# Mutational analysis of a minibinder against phosphoribosylglycinamide formyltransferase

The target is phosphoribosylglycinamide formyltransferase from Lactobacillales.

Target sequence: MRCAVFASGNGSNFQALAQAFSKGQEGIEIVFLFSDQAGAYALERAQDLGIKTYQFSPQDFPSRQAYEEALLQICQEEAIELVVLAGYMRVLHAPLLQAYPQAIINIHPSLLPAFPGRHGIREAYEAGVEQTGVTVHYVDAGIDSGEIIRQASLAIRPGETLADLEARIHDLEHQVYPAVIRQLKGRENA

Starting binder sequence: MKIKDMTFEELEKSIKEMGENGDFTEKIIDEWYEEVFKKYLKGKISMEEYIKLVYMLLFLLAQL

Modelled complex:
Amino acid sequence: MRCAVFASGNGSNFQALAQAFSKGQEGIEIVFLFSDQAGAYALERAQDLGIKTYQFSPQDFPSRQAYEEALLQICQEEAIELVVLAGYMRVLHAPLLQAYPQAIINIHPSLLPAFPGRHGIREAYEAGVEQTGVTVHYVDAGIDSGEIIRQASLAIRPGETLADLEARIHDLEHQVYPAVIRQLKGRENA
Amino acid sequence: MKIKDMTFEELEKSIKEMGENGDFTEKIIDEWYEEVFKKYLKGKISMEEYIKLVYMLLFLLAQL
């Protein structure tokens, strides 16, 4: 199963995925990392891991549709079967959504539908909830509203800092996201 | 009227009007998002009302 990872920033989930599938024995391959940000640390991680990169921004194109069509063309030329969003900060539109039905996934650091915005970890922490977690879901025309594939919860510890919670959530993401991709590969073989 | 003084119904109406008029930026959406979250923390709106308003704001953001 040929996967593309999209990331706009640090790329810690990308690195976890690349390391999880580096042996090639599971029939899962991270083919390339794409970033819309020239300064994204994820690009440096990909180079260090020997993974192909593509980089361009919507500003390089006459329209957002032209940007997404160029990205779609790369995915098709690389024979990508699964698009994996991992800190990709742009909303996907019709070109990719239409070409990859039920083949685009995202990870969000809350127990959706709770705290669906850009600051799900901070918001759960500031709200004082007893539990938070991560959600992996399909991406469709709605934002963070696609079918849920997996959720994993963790308890917020009394007295822990926001930074401690963020680290624990990121560690949970690094366990959950590879597991979901393995689950989807198992469905392909069924 | 300041965002902090709006009821849920006033917030819902205002966000709809921003979408209909096209009179919004990413910065404006982020400002509204933070104020809506503060209202939830203060118990001024329910979790269900908060989720609804956040999805409305995210829908506007997706149009940019």
């Amino acid at each position: 199963m040929r996967c593309a990872v999209f990331a706009s920033g640090n790329g810690s989930n990308f690195q976890a995925l690349a390391q999880a599938f580096s042996k090639g024995q599971e029939g899962i391959e991270i083919v390339f990392l794409f970033s819309d940000q020239a300064g994204a640390y994820a690009l440096e991680r990909a180079q260090d891991l020997g993974i192909k990169t593509y980089q361009f921004s919507p500003q390089d194109f006459p329209s957002r549709q032209a940007y997404e069509e160029a990205l779609l063309q790369i995915c098709q030329e690389e024979a990508i079967e699964l698009v994996v969003l991992a800190g990709y900060m742009r909303v996907l539109h019709a070109p990719l959504l239409q070409a990859y039905p039920q083949a685009i996934i995202n990870i969000h650091p809350s127990l959706l539908p709770a705290f669906p915005g850009r600051h799900g970890i901070r918001e759960a922490y500031e709200a004082g909830v007893e539990q938070t977690g991560v959600t992996v879901h399909y991406v469709d025309a709605g934002i963070d509203s696609g079918e849920i594939i997996r959720q994993a919860s963790l308890a917020i510890r009394p007295g822990e800092t926001l930074a401690d919670l963020e680290a624990r959530i990121h560690d949970l993401e690094h366990q959950v996201y590879p597991a979901v991709i393995r689950q989807l590969k198992g469905r392909e073989n069924a | 009227m300041k965002i902090k003084d709006m009821t849920f119904e006033e917030l819902e109406k205002s966000i709809k009007e921003m979408g209909e008029n096209g009179d919004f930026t990413e910065k404006i959406i982020d400002e509204w998002y933070e104020e809506v979250f503060k209202k939830y923390l203060k118990g001024k709106i329910s979790m269900e009302e908060y989720i609804k308003l956040v999805y409305m704001l995210l829908f506007l953001l997706a149009q940019l």

Nothing here is measured; all structures and effects on binding are model predictions.

## Candidate 1

The starting binder, the first template, receives tyrosine 40 to leucine in helix 2 and glutamate 48 to lysine in helix 3. Tyr40 rests against target Phe115, while Glu48 has no lasting contact.

The predicted interaction with the target benefits, and this candidate becomes the template. Leu40 only grazes Phe115, Lys48 finds no partner, and binder Tyr55 loses its hydrogen bond to the backbone of target Asp144. These contacts do not explain the gain.

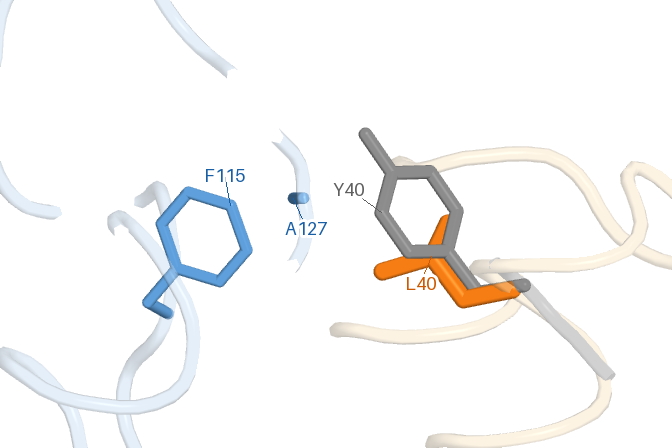
Tyrosine 40 to leucine near target Phe115 and Ala127, with the old side chain gray, the new one orange and target residues blue. Throughout, dashed lines are the polar contacts of just the one model drawn; the discussion ignores those that don't recur across predictions.

## Candidate 2

Helix 3 receives valine 54 to asparagine, tyrosine 55 to isoleucine and alanine 62 to serine. Val54 touches target Pro116, Tyr55 spans target Pro116, Ile143 and Asp144, and Ala62 meets target Val91.

With these mutations, the binder's modelled hold loosens, and the template stands. Asn54 and Ser62 keep their partners, but Ile55 has none, and binder Tyr33 disengages from target His119 and Glu123. Losing the ring's reach at position 55 may contribute, although no mutation is isolated.

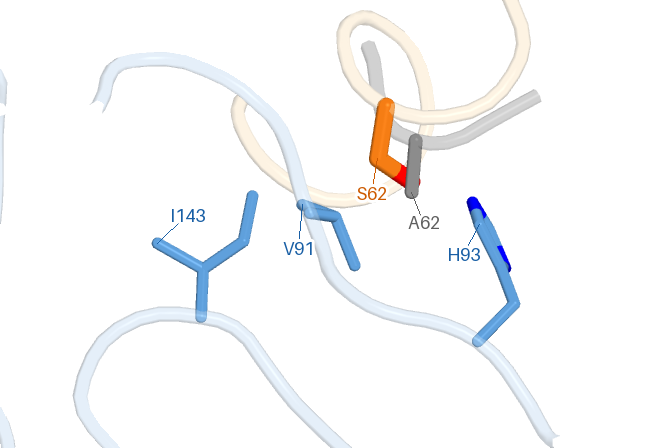
Alanine 62 to serine, with target Val91, His93 and Ile143.

## Candidate 3

Tyrosine 33 to proline in helix 2 accompanies methionine 47 to isoleucine and leucine 58 to isoleucine in helix 3. Tyr33 lies against target Gly117, His119 and Glu123, hydrogen bonding to the last. Met47 contacts target Phe115, and Leu58 brushes target Pro116.

Predicted binding after these mutations is much weaker. The binder cannot be placed reliably. Proline removes the ring and hydroxyl and tends to break helices, a plausible cause, though both isoleucines could contribute.

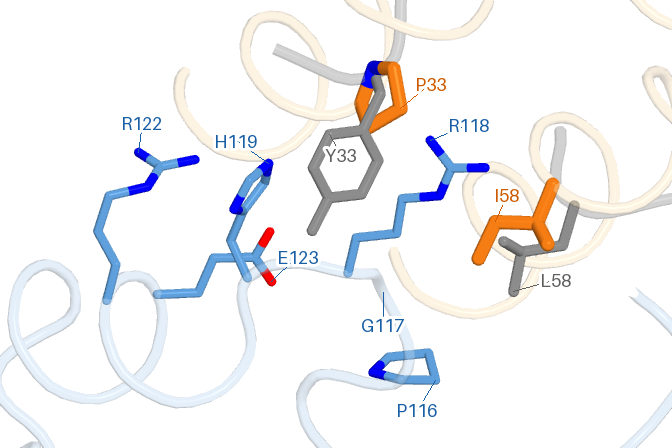
Tyrosine 33 to proline and leucine 58 to isoleucine, overlaid on the template's pose near target Pro116, Gly117, His119 and Glu123.

## Candidate 4

Helix 3 takes tyrosine 50 to lysine, leucine 58 to valine and leucine 61 to tryptophan. Tyr50 hydrogen bonds to target Glu123, while Leu58 and Leu61 lightly touch target Pro116 and Arg118, respectively.

For this variant, computed affinity falls far below the template's. No dependable binding arrangement emerges. Replacing a ring with a flexible, charged chain may disrupt packing, but the other two mutations could also be responsible.

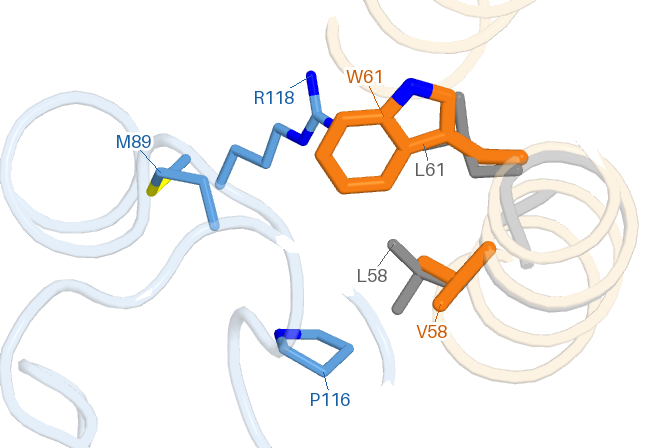
Leucine 61 to tryptophan and leucine 58 to valine, overlaid on the template's pose beside target Met89, Pro116 and Arg118.

## Candidate 5

The mutation is glutamate 34 to tyrosine in helix 2, where Glu34 forms a salt bridge with target Arg122.

The predicted interaction between the target and this variant suffers. Tyr34 makes no stable contact. Elsewhere, binder Tyr55 regains its bond to target Asp144, binder Leu58 replaces it against target Ile143, and binder Tyr33 leaves target His119. The lost charge pairing probably outweighs any gains.

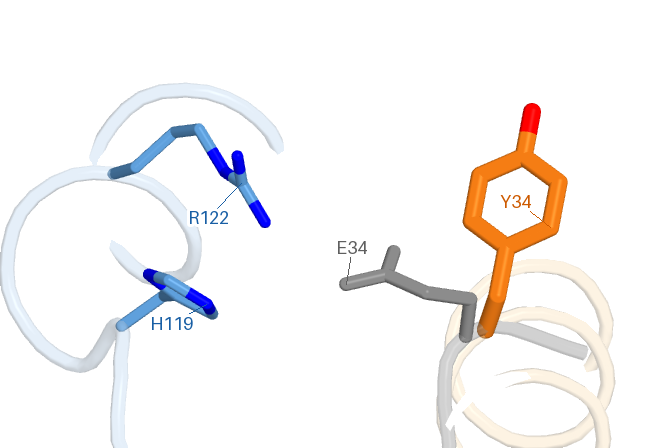
Glutamate 34 to tyrosine, with target His119 and Arg122.

## Candidate 6

Helix 3 receives tyrosine 50 to phenylalanine. In the template, Tyr50 hydrogen bonds to target Glu123.

With this mutation, the binder's predicted hold loosens sharply, and its placement becomes uncertain. Only a hydroxyl is removed, which suggests that this particular template relies on the bond to seat itself.

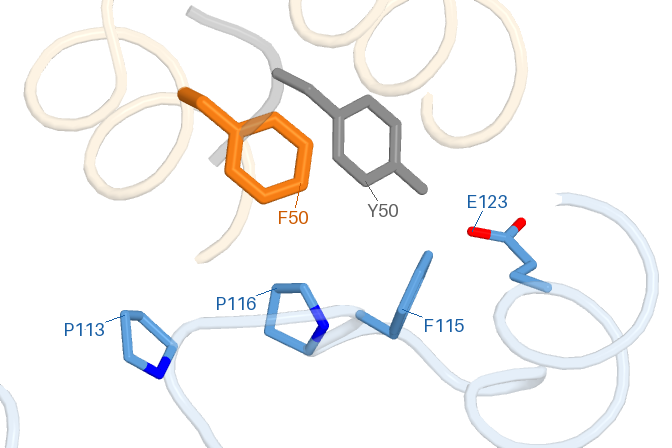
Tyrosine 50 to phenylalanine among target Pro113, Phe115, Pro116 and Glu123.

## Candidate 7

Leucine 61 to tyrosine and glutamine 63 to tryptophan alter the end of helix 3. The original residues skim target Arg118 and Arg64, respectively.

Modelled binding after these mutations is about the same, and neither is retained. Tyr61 settles against Arg118, while Trp63 remains marginal. Binder Tyr33 trades its contact with target His119 for a hydrogen bond to the Arg118 backbone. Extra aromatic bulk here seems to offer little net advantage.

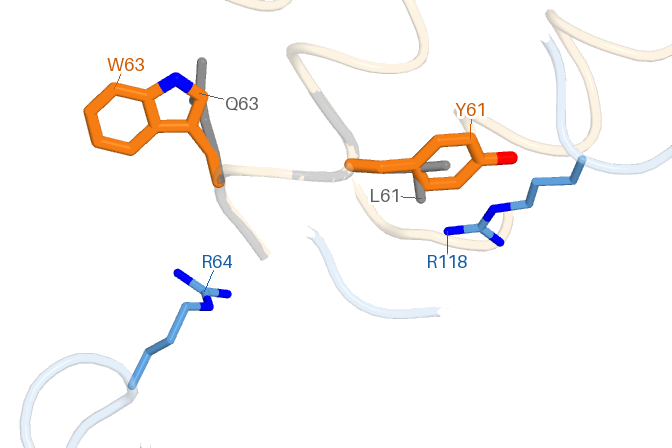
Leucine 61 to tyrosine and glutamine 63 to tryptophan, with target Arg64 and Arg118.

## Candidate 8

The mutation is valine 54 to alanine, where helix 3 lies against target Pro116.

For this variant, predicted affinity rises, and it becomes the template. Ala54 still meets Pro116, binder Tyr33 gains a hydrogen bond to the backbone of target Gly117, and binder Phe37 reaches target Phe115. Contacts with target His119, Ile143 and Val91 lapse, and binder Glu34 approaches the like-charged target Glu123. The smaller, helix-favoring alanine probably lets the binder sit more snugly around Pro116, outweighing these costs.

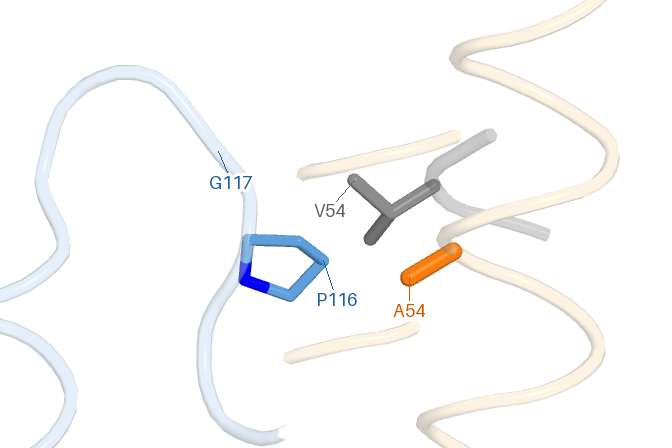
Valine 54 to alanine beside target Pro116 and Gly117.

## Candidate 9

This candidate combines threonine 25 to asparagine in a loop, lysine 39 to leucine in helix 2 and tyrosine 50 to phenylalanine in helix 3. Only Tyr50 engages the target, touching its Phe115 and hydrogen bonding to its Glu123.

The computed interaction benefits, and all three mutations enter the template. Phe50 keeps the Phe115 contact, and binder Ala62 regains target Val91. The contrast with candidate 6 suggests that, with Ala54 present, ring packing makes the hydroxyl dispensable. The accompanying mutations could instead be compensating, so none earns individual credit.

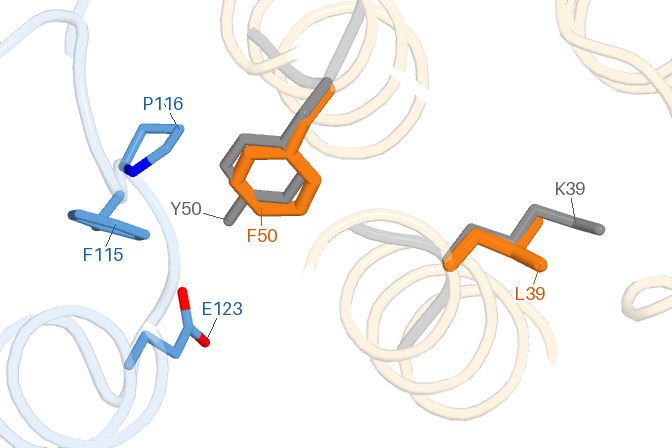
Tyrosine 50 to phenylalanine and lysine 39 to leucine, with target Phe115, Pro116 and Glu123.

## Candidate 10

Lysine 2 to glutamate changes a residue in the binder's N-terminal loop that has no persistent target contact.

With this mutation, the predicted hold is essentially unchanged, and the template stands. Glu2 is equally unengaged, so the charge reversal is probably too remote to matter.

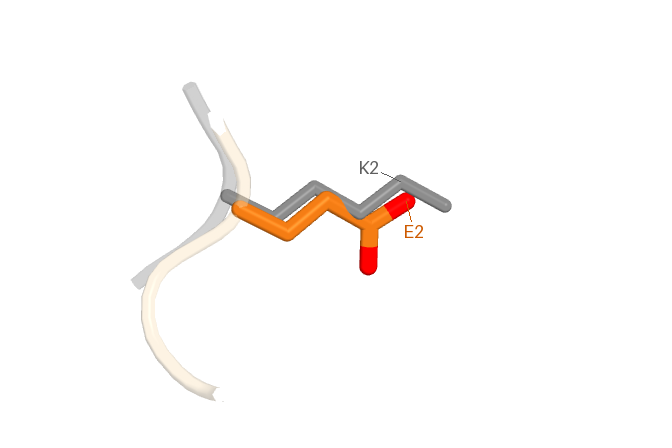
Lysine 2 to glutamate, with no target residue near enough to draw.

## Candidate 11

Helix 3 receives phenylalanine 59 to tyrosine. Phe59 makes only glancing contact with target Ile143.

Expected binding after the mutation is about the same, and Phe59 stays. Tyr59 has no regular partner, suggesting that the marginal contact contributes little.

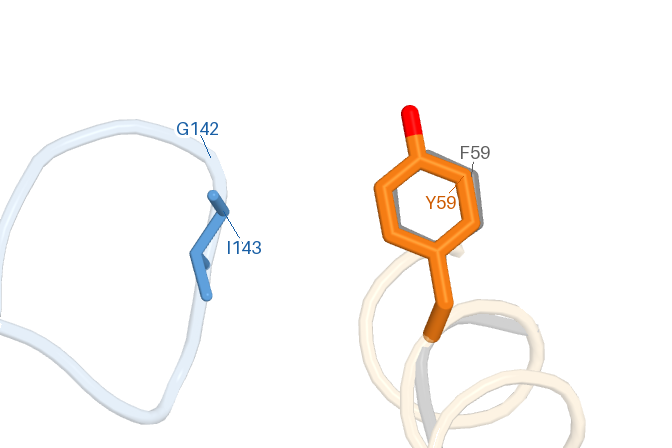
Phenylalanine 59 to tyrosine near target Gly142 and Ile143.

## Candidate 12

Alanine 54 to proline replaces a helix 3 residue seated against target Pro116.

For this variant, modelled affinity falls steeply relative to the template. No reliable complex is obtained. Proline lacks the amide hydrogen needed for helical hydrogen bonding and probably distorts the helix where it meets the target.

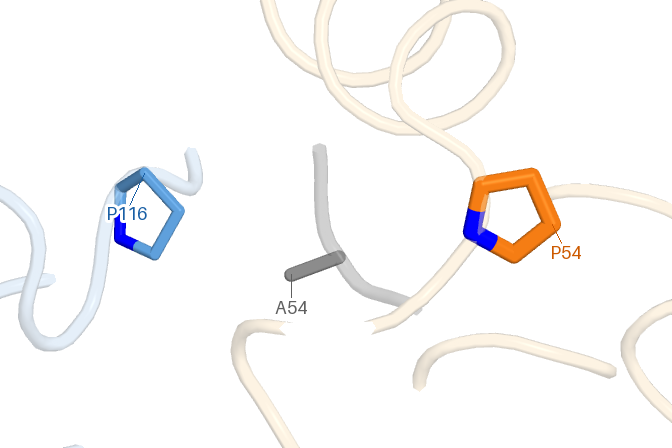
Alanine 54 to proline, overlaid on the template's pose beside target Pro116.

## Candidate 13

Tyrosine 33 to valine in helix 2 accompanies phenylalanine 59 to alanine in helix 3. Tyr33 contacts and hydrogen bonds to both target Gly117 and Glu123, while Phe59 grazes target Ile143.

The predicted interaction suffers greatly. The binder docks differently, with Val33 just reaching target Pro116 and Ala59 against target Arg90 and Val91. Valine's side chain can make neither hydrogen bond, which may release the original arrangement, although its effect is not isolated.

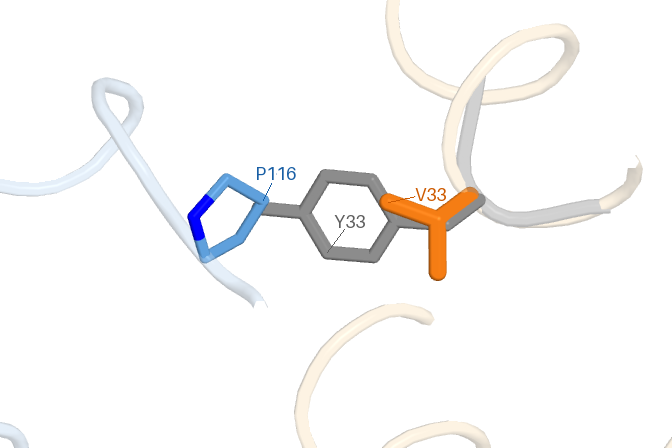
Tyrosine 33 to valine near target Pro116, with the template overlaid on the new pose.

## Candidate 14

The mutations are isoleucine 51 to methionine in helix 3 and leucine 64 to aspartate at the C-terminus. Ile51 covers target Pro113 and Ala114, and the backbone of binder Leu64 hydrogen bonds to target Arg64.

With this pair, the computed hold loosens. Met51 retains only Pro113, while Asp64 forms a salt bridge with target Arg64. A charge pair at a chain end may be worth less than the lost packing, though the effects cannot be separated.

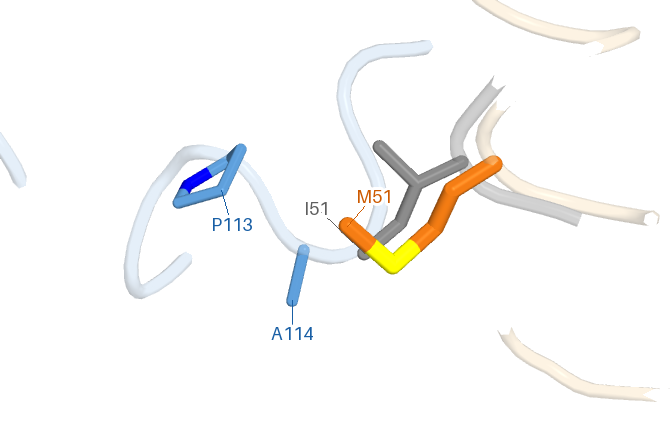
Isoleucine 51 to methionine, with target Pro113 and Ala114.

## Candidate 15

Tyrosine 55 to leucine and phenylalanine 59 to tryptophan in helix 3 join leucine 64 to glutamine. Tyr55 lies across target Pro113 and Pro116, Phe59 brushes target Ile143, and the Leu64 backbone bonds to target Arg64.

Predicted binding after these mutations is weaker. Leu55 reaches only Pro116, Trp59 has no stable partner, and Gln64 preserves the backbone bond. Aromatic rings pack well against proline, so reduced coverage by residue 55 is a plausible but unproven cause.

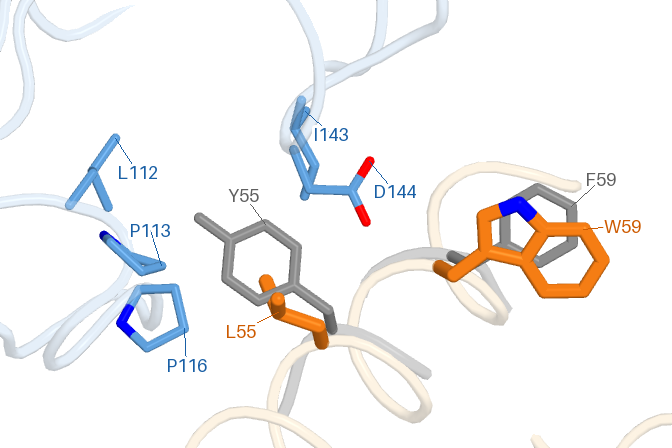
Tyrosine 55 to leucine and phenylalanine 59 to tryptophan near target Pro113, Pro116 and Ile143.

## Candidate 16

Phenylalanine 50 to isoleucine changes a helix 3 residue that rests against target Phe115.

For this variant, expected affinity falls far below the template's. The binder shifts to another pose, with Ile50 on target Pro113. Hydrophobicity alone appears insufficient, as a branched side chain cannot reproduce the flat ring's fit against Phe115.

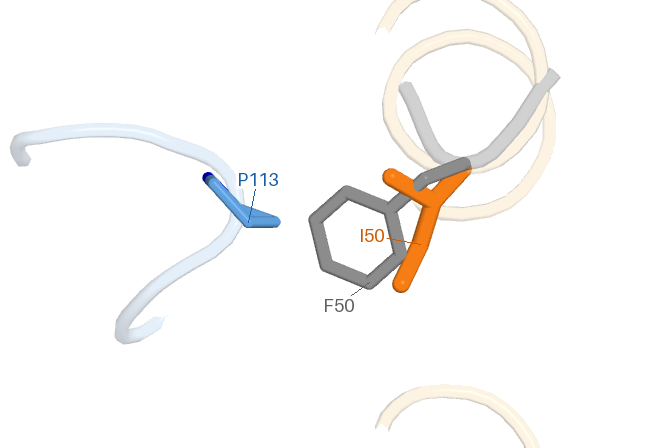
Phenylalanine 50 to isoleucine beside target Pro113, with the template overlaid on the new pose.

## Candidate 17

Tyrosine 33 to phenylalanine and leucine 41 to glutamate in helix 2 accompany phenylalanine 50 to isoleucine. Tyr33 hydrogen bonds to target Gly117 and Glu123, Leu41 touches target Ala127, and Phe50 meets target Phe115.

The modelled interaction suffers severely, leaving no trustworthy placement. Ile50 is already damaging alone. Removing the Tyr33 hydroxyl and placing a charge at a nonpolar contact may add harm, but their shares are unknown.

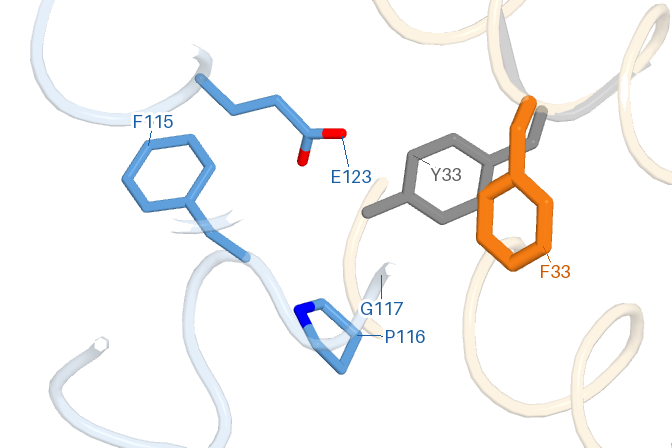
Tyrosine 33 to phenylalanine, overlaid on the template's pose with target Phe115, Pro116, Gly117 and Glu123.

## Candidate 18

Glutamate 34 to glutamine and phenylalanine 37 to arginine in helix 2 join phenylalanine 59 to methionine in helix 3. Glu34 pairs with target Arg122, Phe37 lies against target Phe115, Glu123 and Glu126, and Phe59 skims target Ile143.

With these mutations, the predicted hold loosens greatly. In an altered pose, Gln34 is unengaged, Arg37 grazes target Pro113 and Ala114, and Met59 contacts target Met89, Arg90 and Val91. Losing a salt bridge and an aromatic contact together probably unseats helix 2.

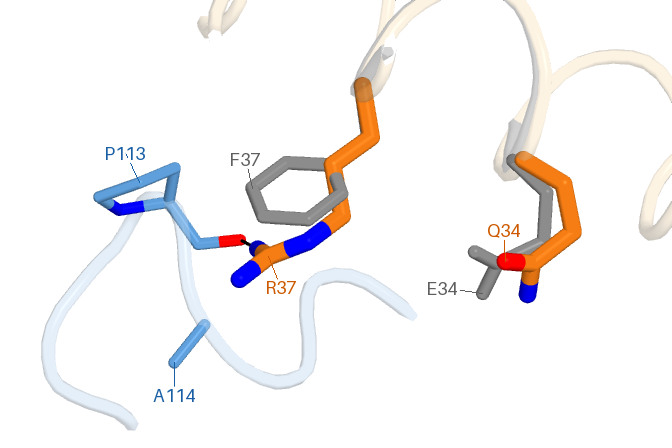
Phenylalanine 37 to arginine and glutamate 34 to glutamine near target Pro113 and Ala114, with the template overlaid on the new pose.

## Final design and target preferences

Candidate 9 is the best design overall, with predicted binding far stronger than at the start. It carries Asn25, Leu39, Leu40, Lys48, Phe50 and Ala54.

Final binder sequence: MKIKDMTFEELEKSIKEMGENGDFNEKIIDEWYEEVFKLLLKGKISMKEFIKLAYMLLFLLAQL

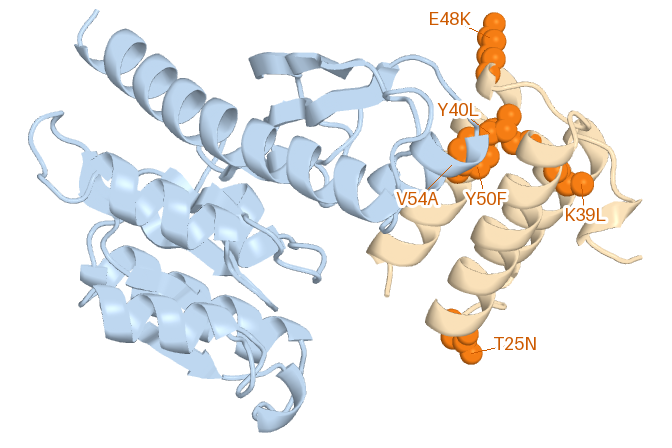
The final complex, with the target pale blue, the binder pale orange and side chains that differ from the start as orange spheres.

The predictions favor two helices fitted around the target stretch from Pro113 to Gly117. Binder positions 37 and 50 present aromatic rings to target Phe115, supported by binder Met47. Binder Ile51 and Tyr55 cover target Pro113, Ala114 and Pro116, and alanine is the best residue tried at position 54. Tyrosine suits binder position 33, bonding to target Gly117 and Glu123, whereas the need for a hydroxyl at position 50 depends on the surrounding sequence.

Around this core, the predictions favor an acidic binder residue 34 opposite target Arg122. Binder Glu26 and Asp30 likewise pair with target Arg118, though neither is varied. Binder Leu41 and Ala62 add nonpolar contacts with target Ala127 and Val91.

The predictions disfavor proline within the binding helices, nonaromatic residues at position 50, and combinations that remove the rings at 33, 37 or 55. They show no advantage for added bulk at positions 61 and 63.